A minibinder against a Streptomycetaceae DUF1508 protein

The starting design, a 64-residue minibinder, lay with its third strand paired against a DUF1508 domain-containing protein from Streptomycetaceae. All structures here were computed, and the binding changes are a model's predictions rather than observations.

Target sequence, possibly a single domain: MGDVLVGRGRCSAAQVGDGLYGWRLKALNGRVVGVSVPCYRTEEAALTACQALCLEGAVAIAEHARIAHVHQGVGWVWTVSLTAGRPLARSPRAYERYGTCRKSLGSFVALLEEVAA

Starting design: MLRTERYKLKDGSYMFLEIWEGEEFIMAIVRFENKPDVTLDPALSSPEDYIKFAKEKFRDEILQ

Structure prediction before any mutation:
């Protein structure tokens, strides 16, 4: 298994709207552990943003995580910001249980810590 | 670039729609005085689209 990549995560870009892209961060087993909050105008911009996130590492990012209920009955999500309170990443889905959402955030942070090491 | 739109709500408080637009990205978030911020989930390509979406999403709360 190769482990030498810029950003060391499994960054990929996907279309999220008409002419708009977002990034996904995947664990080695293929699970999506986090997605972008901003929309990007090109696949390259989305990938560059994901790679930059991986390079900055997880510890400071995790301290800016928030877990909130999205809507009544919809579920729990997490978001992560780096600076100025602007979210950069979020959970890949809403979760029915708070504990599952918390574990999802843990997986995201753990992947970023592995990449930064 | 940050663009902010302010809307008065029926409860007398304000909400602030912040649209963050860089050369390669766009996003929007609604900040409230009395409750948690809401990141707008739809992937929209322009500030005008986010303004239209936010006005519709919060139409029952906006005073006008």

Binder residues Glu24 and Ile26 formed backbone hydrogen bonds with target Arg41 and Cys39, respectively. Arg41 also made a salt bridge with binder Glu21 and a hydrogen bond with the backbone of binder Ser45. The binder's Trp20, Phe25, Met27 and Ile29 together covered target Val37, Pro38, Tyr40, Arg86 and Pro87. Edits below always refer to binder positions, and each mutant was compared with the working design, the best obtained up to that point.

Ala43→Pro was predicted to impair binding. The loop alanine had rested against target Val16, whereas the mutant could not be docked with confidence. Proline adds bulk and restricts the backbone, and either might have disturbed the fit.

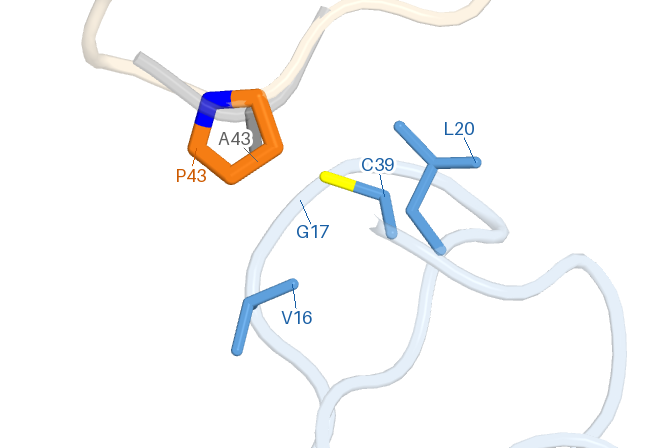
Ala43→Pro near target Val16, Gly17, Leu20 and Cys39, with the old side chain gray, the new one orange and target residues blue. These views use one predicted model apiece and draw its polar contacts as dashes; the discussion ignores those that don't recur across predictions.

With Ala43→Val, the modelled interface deteriorated. Although valine is a plausible hydrophobic partner for target Val16, no reliable pose emerged, suggesting little room beyond alanine's methyl group.

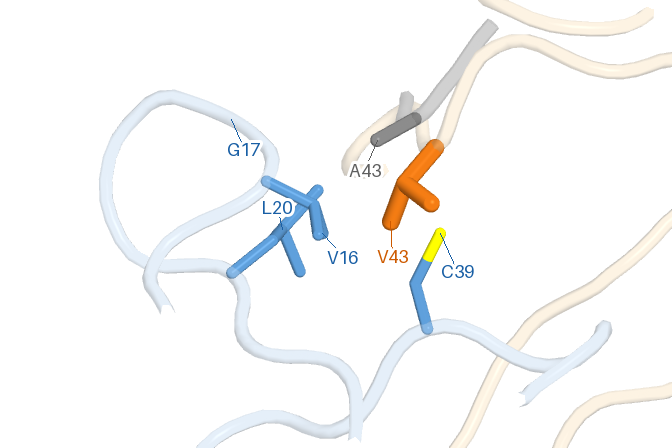
Ala43→Val, laid onto the working design's pose, near target Val16, Gly17, Leu20 and Cys39.

Glu24→Gly was expected to reduce affinity. The loop glutamate had touched target Ala45 while its backbone paired with Arg41, but the mutant's placement was uncertain. Glycine can form the same backbone bond, so the cause may have been greater flexibility or the missing side chain.

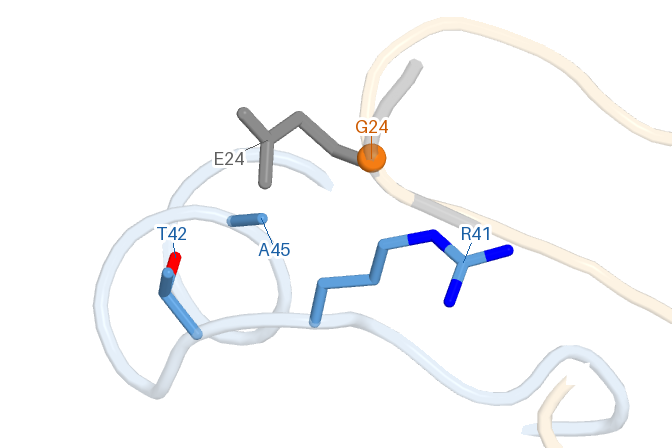
Glu24→Gly with target Arg41, Thr42 and Ala45.

For Ala43→Lys, the prediction was impaired binding. A long, charged side chain replaced the methyl beside target Val16, and the model found no convincing arrangement. Proline, valine and lysine differ chemically but are all larger than alanine, which pointed to a size limit.

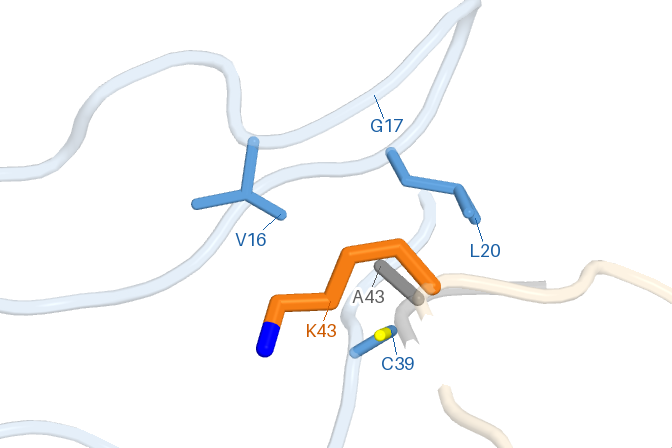
Ala43→Lys near target Val16, Gly17, Leu20 and Cys39.

The modelled interface deteriorated with Arg31→Asn. This third-strand arginine had only grazed target Ala84 and Gly85, yet the mutant lacked a dependable pose. Such faint contacts did not explain the result.

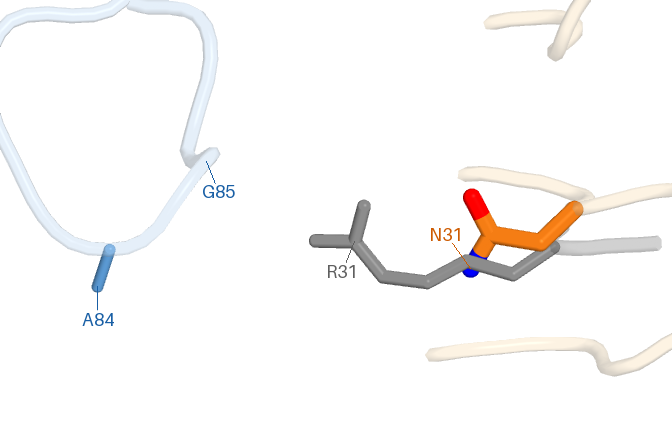
Arg31→Asn with target Ala84 and Gly85.

Met27→Ala was predicted to improve binding greatly. From the third strand, methionine had reached target Val37, Pro38, Arg86 and Pro87; alanine kept only the prolines. Elsewhere, however, binder Trp20 gained packing against target Gly85 and Pro87, and binder Asp37 met target Arg66. The bulky methionine had probably held the surfaces apart, so that trimming it let its neighbours settle. This mutant became the working design.

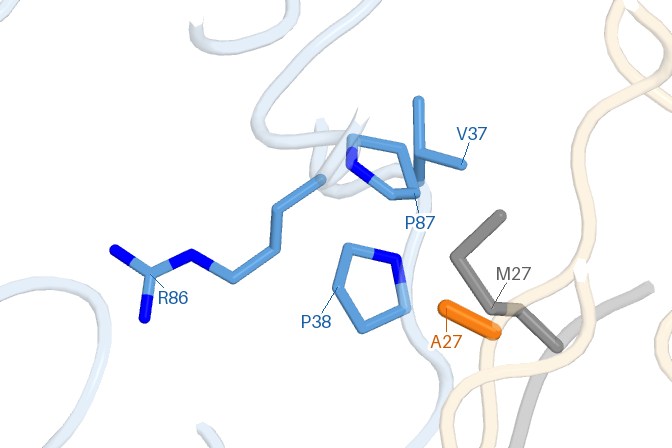
Met27→Ala with target Val37, Pro38, Arg86 and Pro87.

Trp20→Tyr left the expected affinity essentially unchanged. Like tryptophan, tyrosine extended from the second strand over target Gly85, Arg86 and Pro87, and it added a hydrogen bond to the Gly85 backbone. Binder Val38 gained contact with target Val70, while binder Ala43 lost contact with Cys39. Either aromatic ring apparently served, and tryptophan was retained.

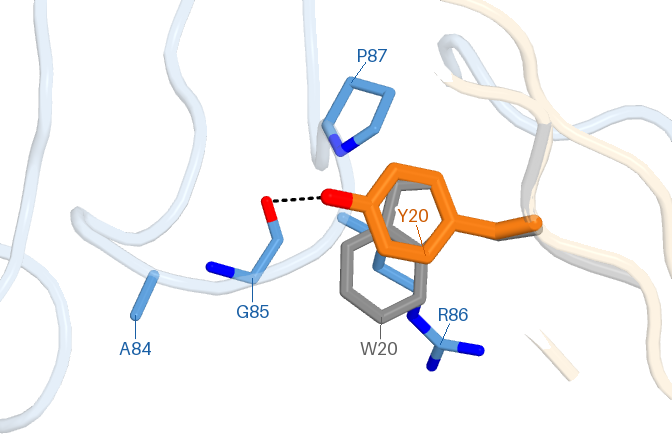
Trp20→Tyr with target Ala84, Gly85, Arg86 and Pro87.

Glu18→Leu was predicted to impair binding. The second-strand glutamate had brushed target Gly85, and leucine found no lasting partner. The edit may have left a hydrophobic group exposed, although the contacts offered little evidence.

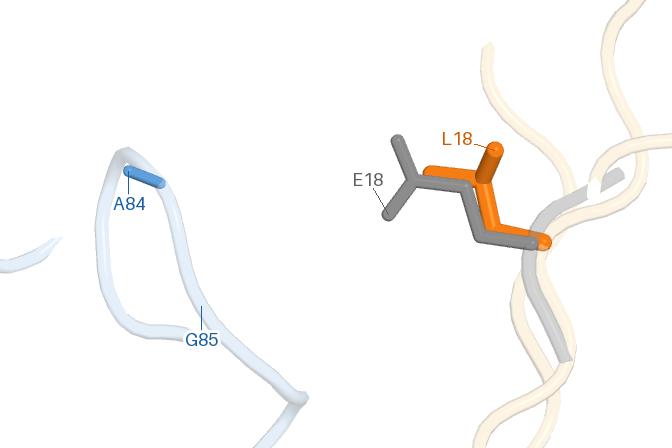
Glu18→Leu with target Ala84 and Gly85.

Ile29→Val reduced the expected affinity. The shorter third-strand side chain still lay against target Pro87, but binder Asp37 lost its contact with target Arg66, and the backbone of binder Thr39 lost a hydrogen bond to target Gln72. Isoleucine's extra carbon may have helped seat the binder so that this loop could reach.

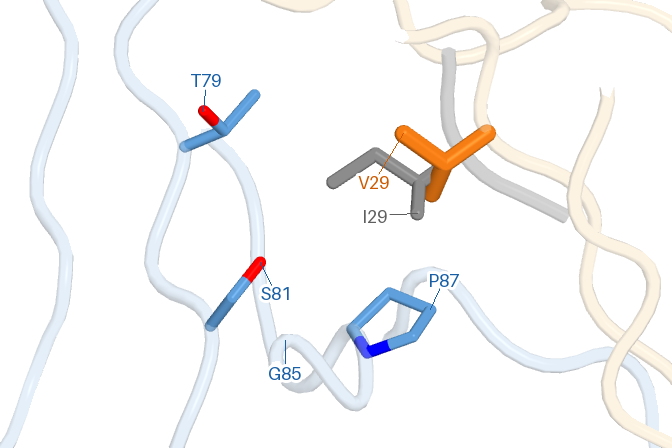
Ile29→Val with target Thr79, Ser81, Gly85 and Pro87.

With Gly22→Ser, the modelled interface improved. Glycine, in the second strand, had no persistent target contact, and serine only skimmed target Arg41. Packing of binder Glu24 on target Ala45, and of binder Ala43 on Cys39, actually disappeared. The contacts therefore did not account for the gain; serine may have steadied the backbone leading into the Glu24 loop. The edit joined Met27→Ala in the working design.

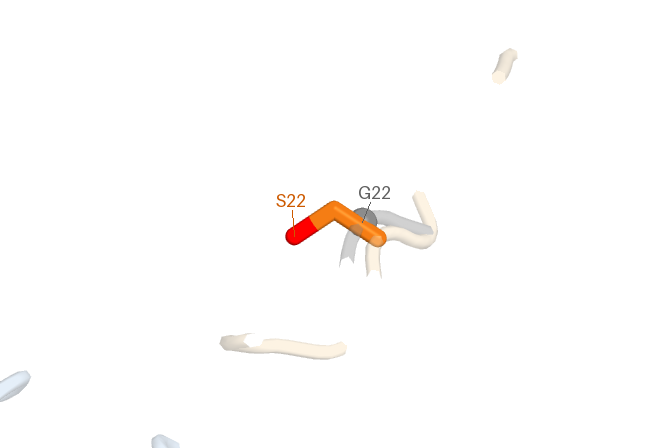
Gly22→Ser, with no target residue close enough to be drawn.

Val30→Ala was expected to reduce affinity. Neither residue consistently touched the target, yet the binder's Asp37 and Thr39 let go of target Arg66 and Gln72. Valine favors strand structure and probably supported the binder's own fold, so the effect was likely indirect.

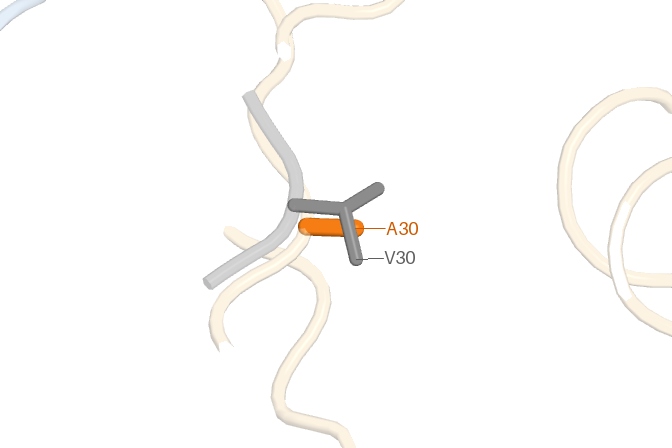
Val30→Ala, with no target residue near enough to be shown.

Ile29→Val, now made alongside Ser22, was predicted to impair binding. This time valine lost the packing on target Pro87 and merely grazed Gly85, while binder Asp37 again parted from target Arg66. In both backgrounds, the longer isoleucine seemed to fill the space better.

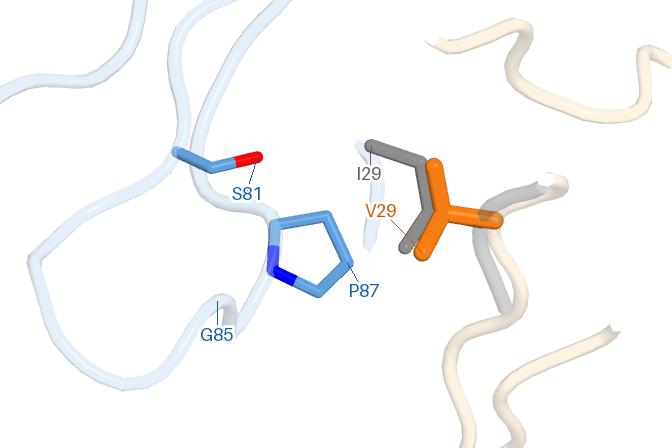
Ile29→Val with target Ser81, Gly85 and Pro87.

Leu2→Lys made no appreciable difference to predicted binding. This first-strand position had no stable target contact before or after, which probably explained its tolerance of a charge. A new hydrogen bond from binder Arg31 to the backbone of target Gly85 brought no evident benefit, and the edit was not kept.

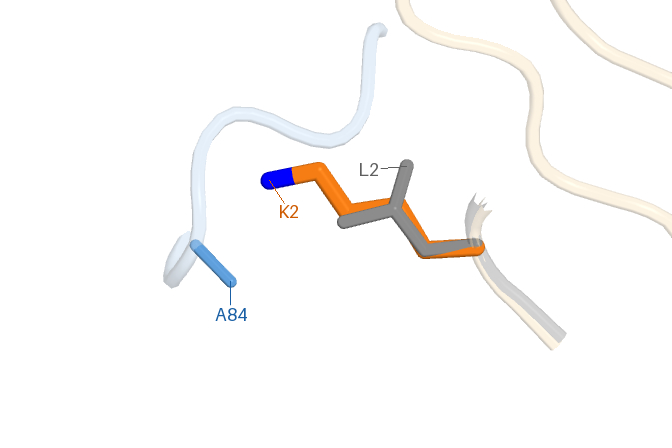
Leu2→Lys with target Ala84.

After Ser45→Gly, the modelled interface deteriorated. The loop serine had hydrogen-bonded through its backbone to target Arg41, whereas glycine made only glancing contact with Leu20 and Arg41. Since glycine has the same backbone groups, the serine side chain presumably helped hold them in position.

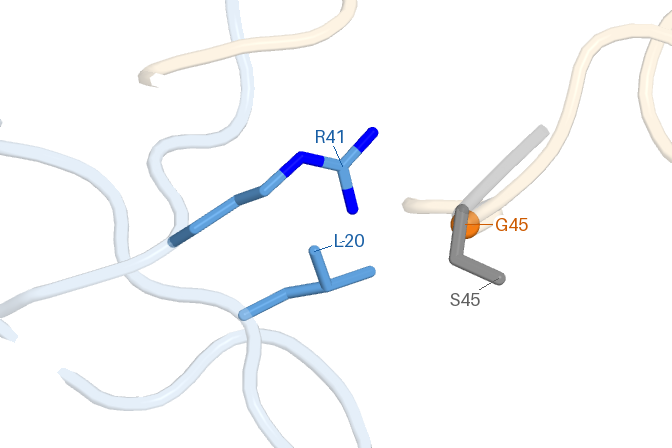
Ser45→Gly with target Leu20 and Arg41.

Trp20→Asp was predicted to impair binding severely. Aspartate formed a salt bridge with target Arg86 but gave up the ring's packing across Gly85, Arg86 and Pro87. The binder's Ala27, Asp37 and Thr39 also lost their respective contacts with target Pro87, Arg66 and Gln72. New contacts from binder Arg31 to target Gly85 and binder Pro36 to target Ala68 did not compensate. Given that tyrosine was tolerated, this site appeared to need a broad aromatic surface more than a complementary charge.

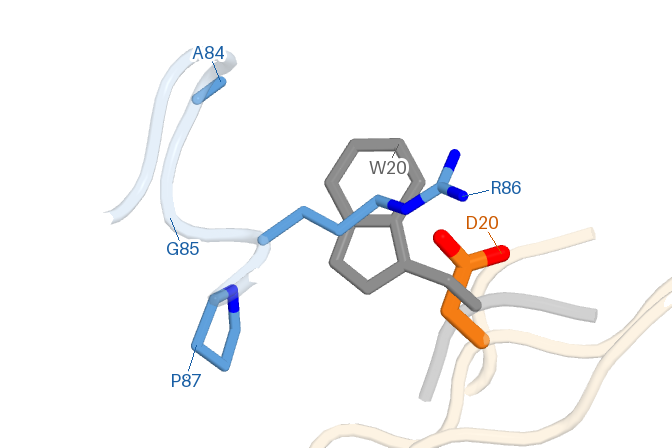
Trp20→Asp with target Ala84, Gly85, Arg86 and Pro87.

Asp41→Gln lowered the expected affinity. The loop aspartate had lightly touched target Gln72 and Arg90, while glutamine packed against Arg90 and hydrogen-bonded to it. Binder Arg31 and Ala43 also gained contacts with target Gly85 and Cys39, respectively, but binder Asp37 separated from target Arg66. That loss, or the removal of a negative charge near Arg90, may have outweighed the additions.

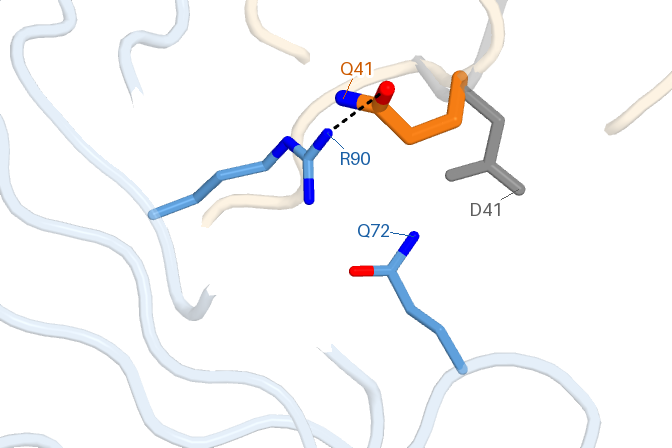
Asp41→Gln with target Gln72 and Arg90.

The best design overall carried Gly22→Ser/Met27→Ala. It was predicted to bind far better than the starting design, with a confidently modelled interface.

Final design: MLRTERYKLKDGSYMFLEIWESEEFIAAIVRFENKPDVTLDPALSSPEDYIKFAKEKFRDEILQ

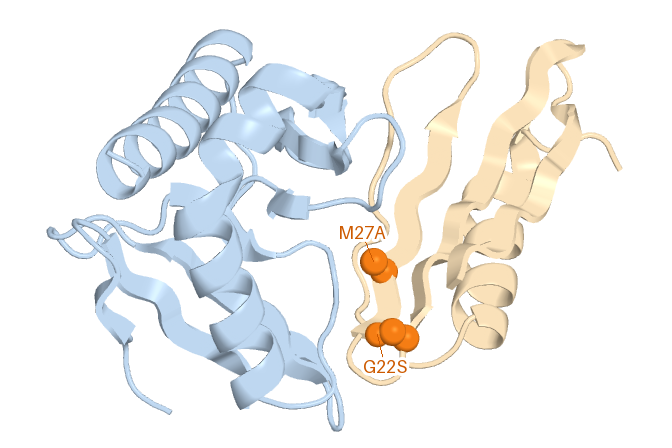
The whole final complex, with the target pale blue, the binder pale orange and the side chains that differ from the start as orange spheres.

For this target, the predictions favored a binder that paired its backbone with target Cys39 and Arg41 through positions 26 and 24, with Glu21 offering Arg41 a negative charge. Around target Pro38 and the Gly85–Pro87 loop, they favored well-matched sizes: tryptophan or tyrosine at binder position 20, a small alanine at 27 and isoleucine at 29, alongside the untested Phe25. Alanine was preferred at 43, against target Val16, and serine over glycine at 22 and 45.

The binder's loop from Pro36 to Thr39 extended the final interface. Pro36 lay on target Val70, Asp37 formed a salt bridge with Arg66, and Val38 and the Thr39 backbone engaged Gln72. Nearby, binder Arg31 hydrogen-bonded to target Ser81 despite lying close to the like-charged Arg66. Loss of the Asp37 contact repeatedly accompanied weaker predicted binding, although that position was never edited itself.

The predictions argued against bulk at binder positions 27 and 43, glycine at 24 or 45, and shortening Ile29, Val30 or Arg31. They also favored keeping the acidic Glu18 and Asp41, and did not reward a new salt bridge or hydrogen bond that came at the expense of established packing.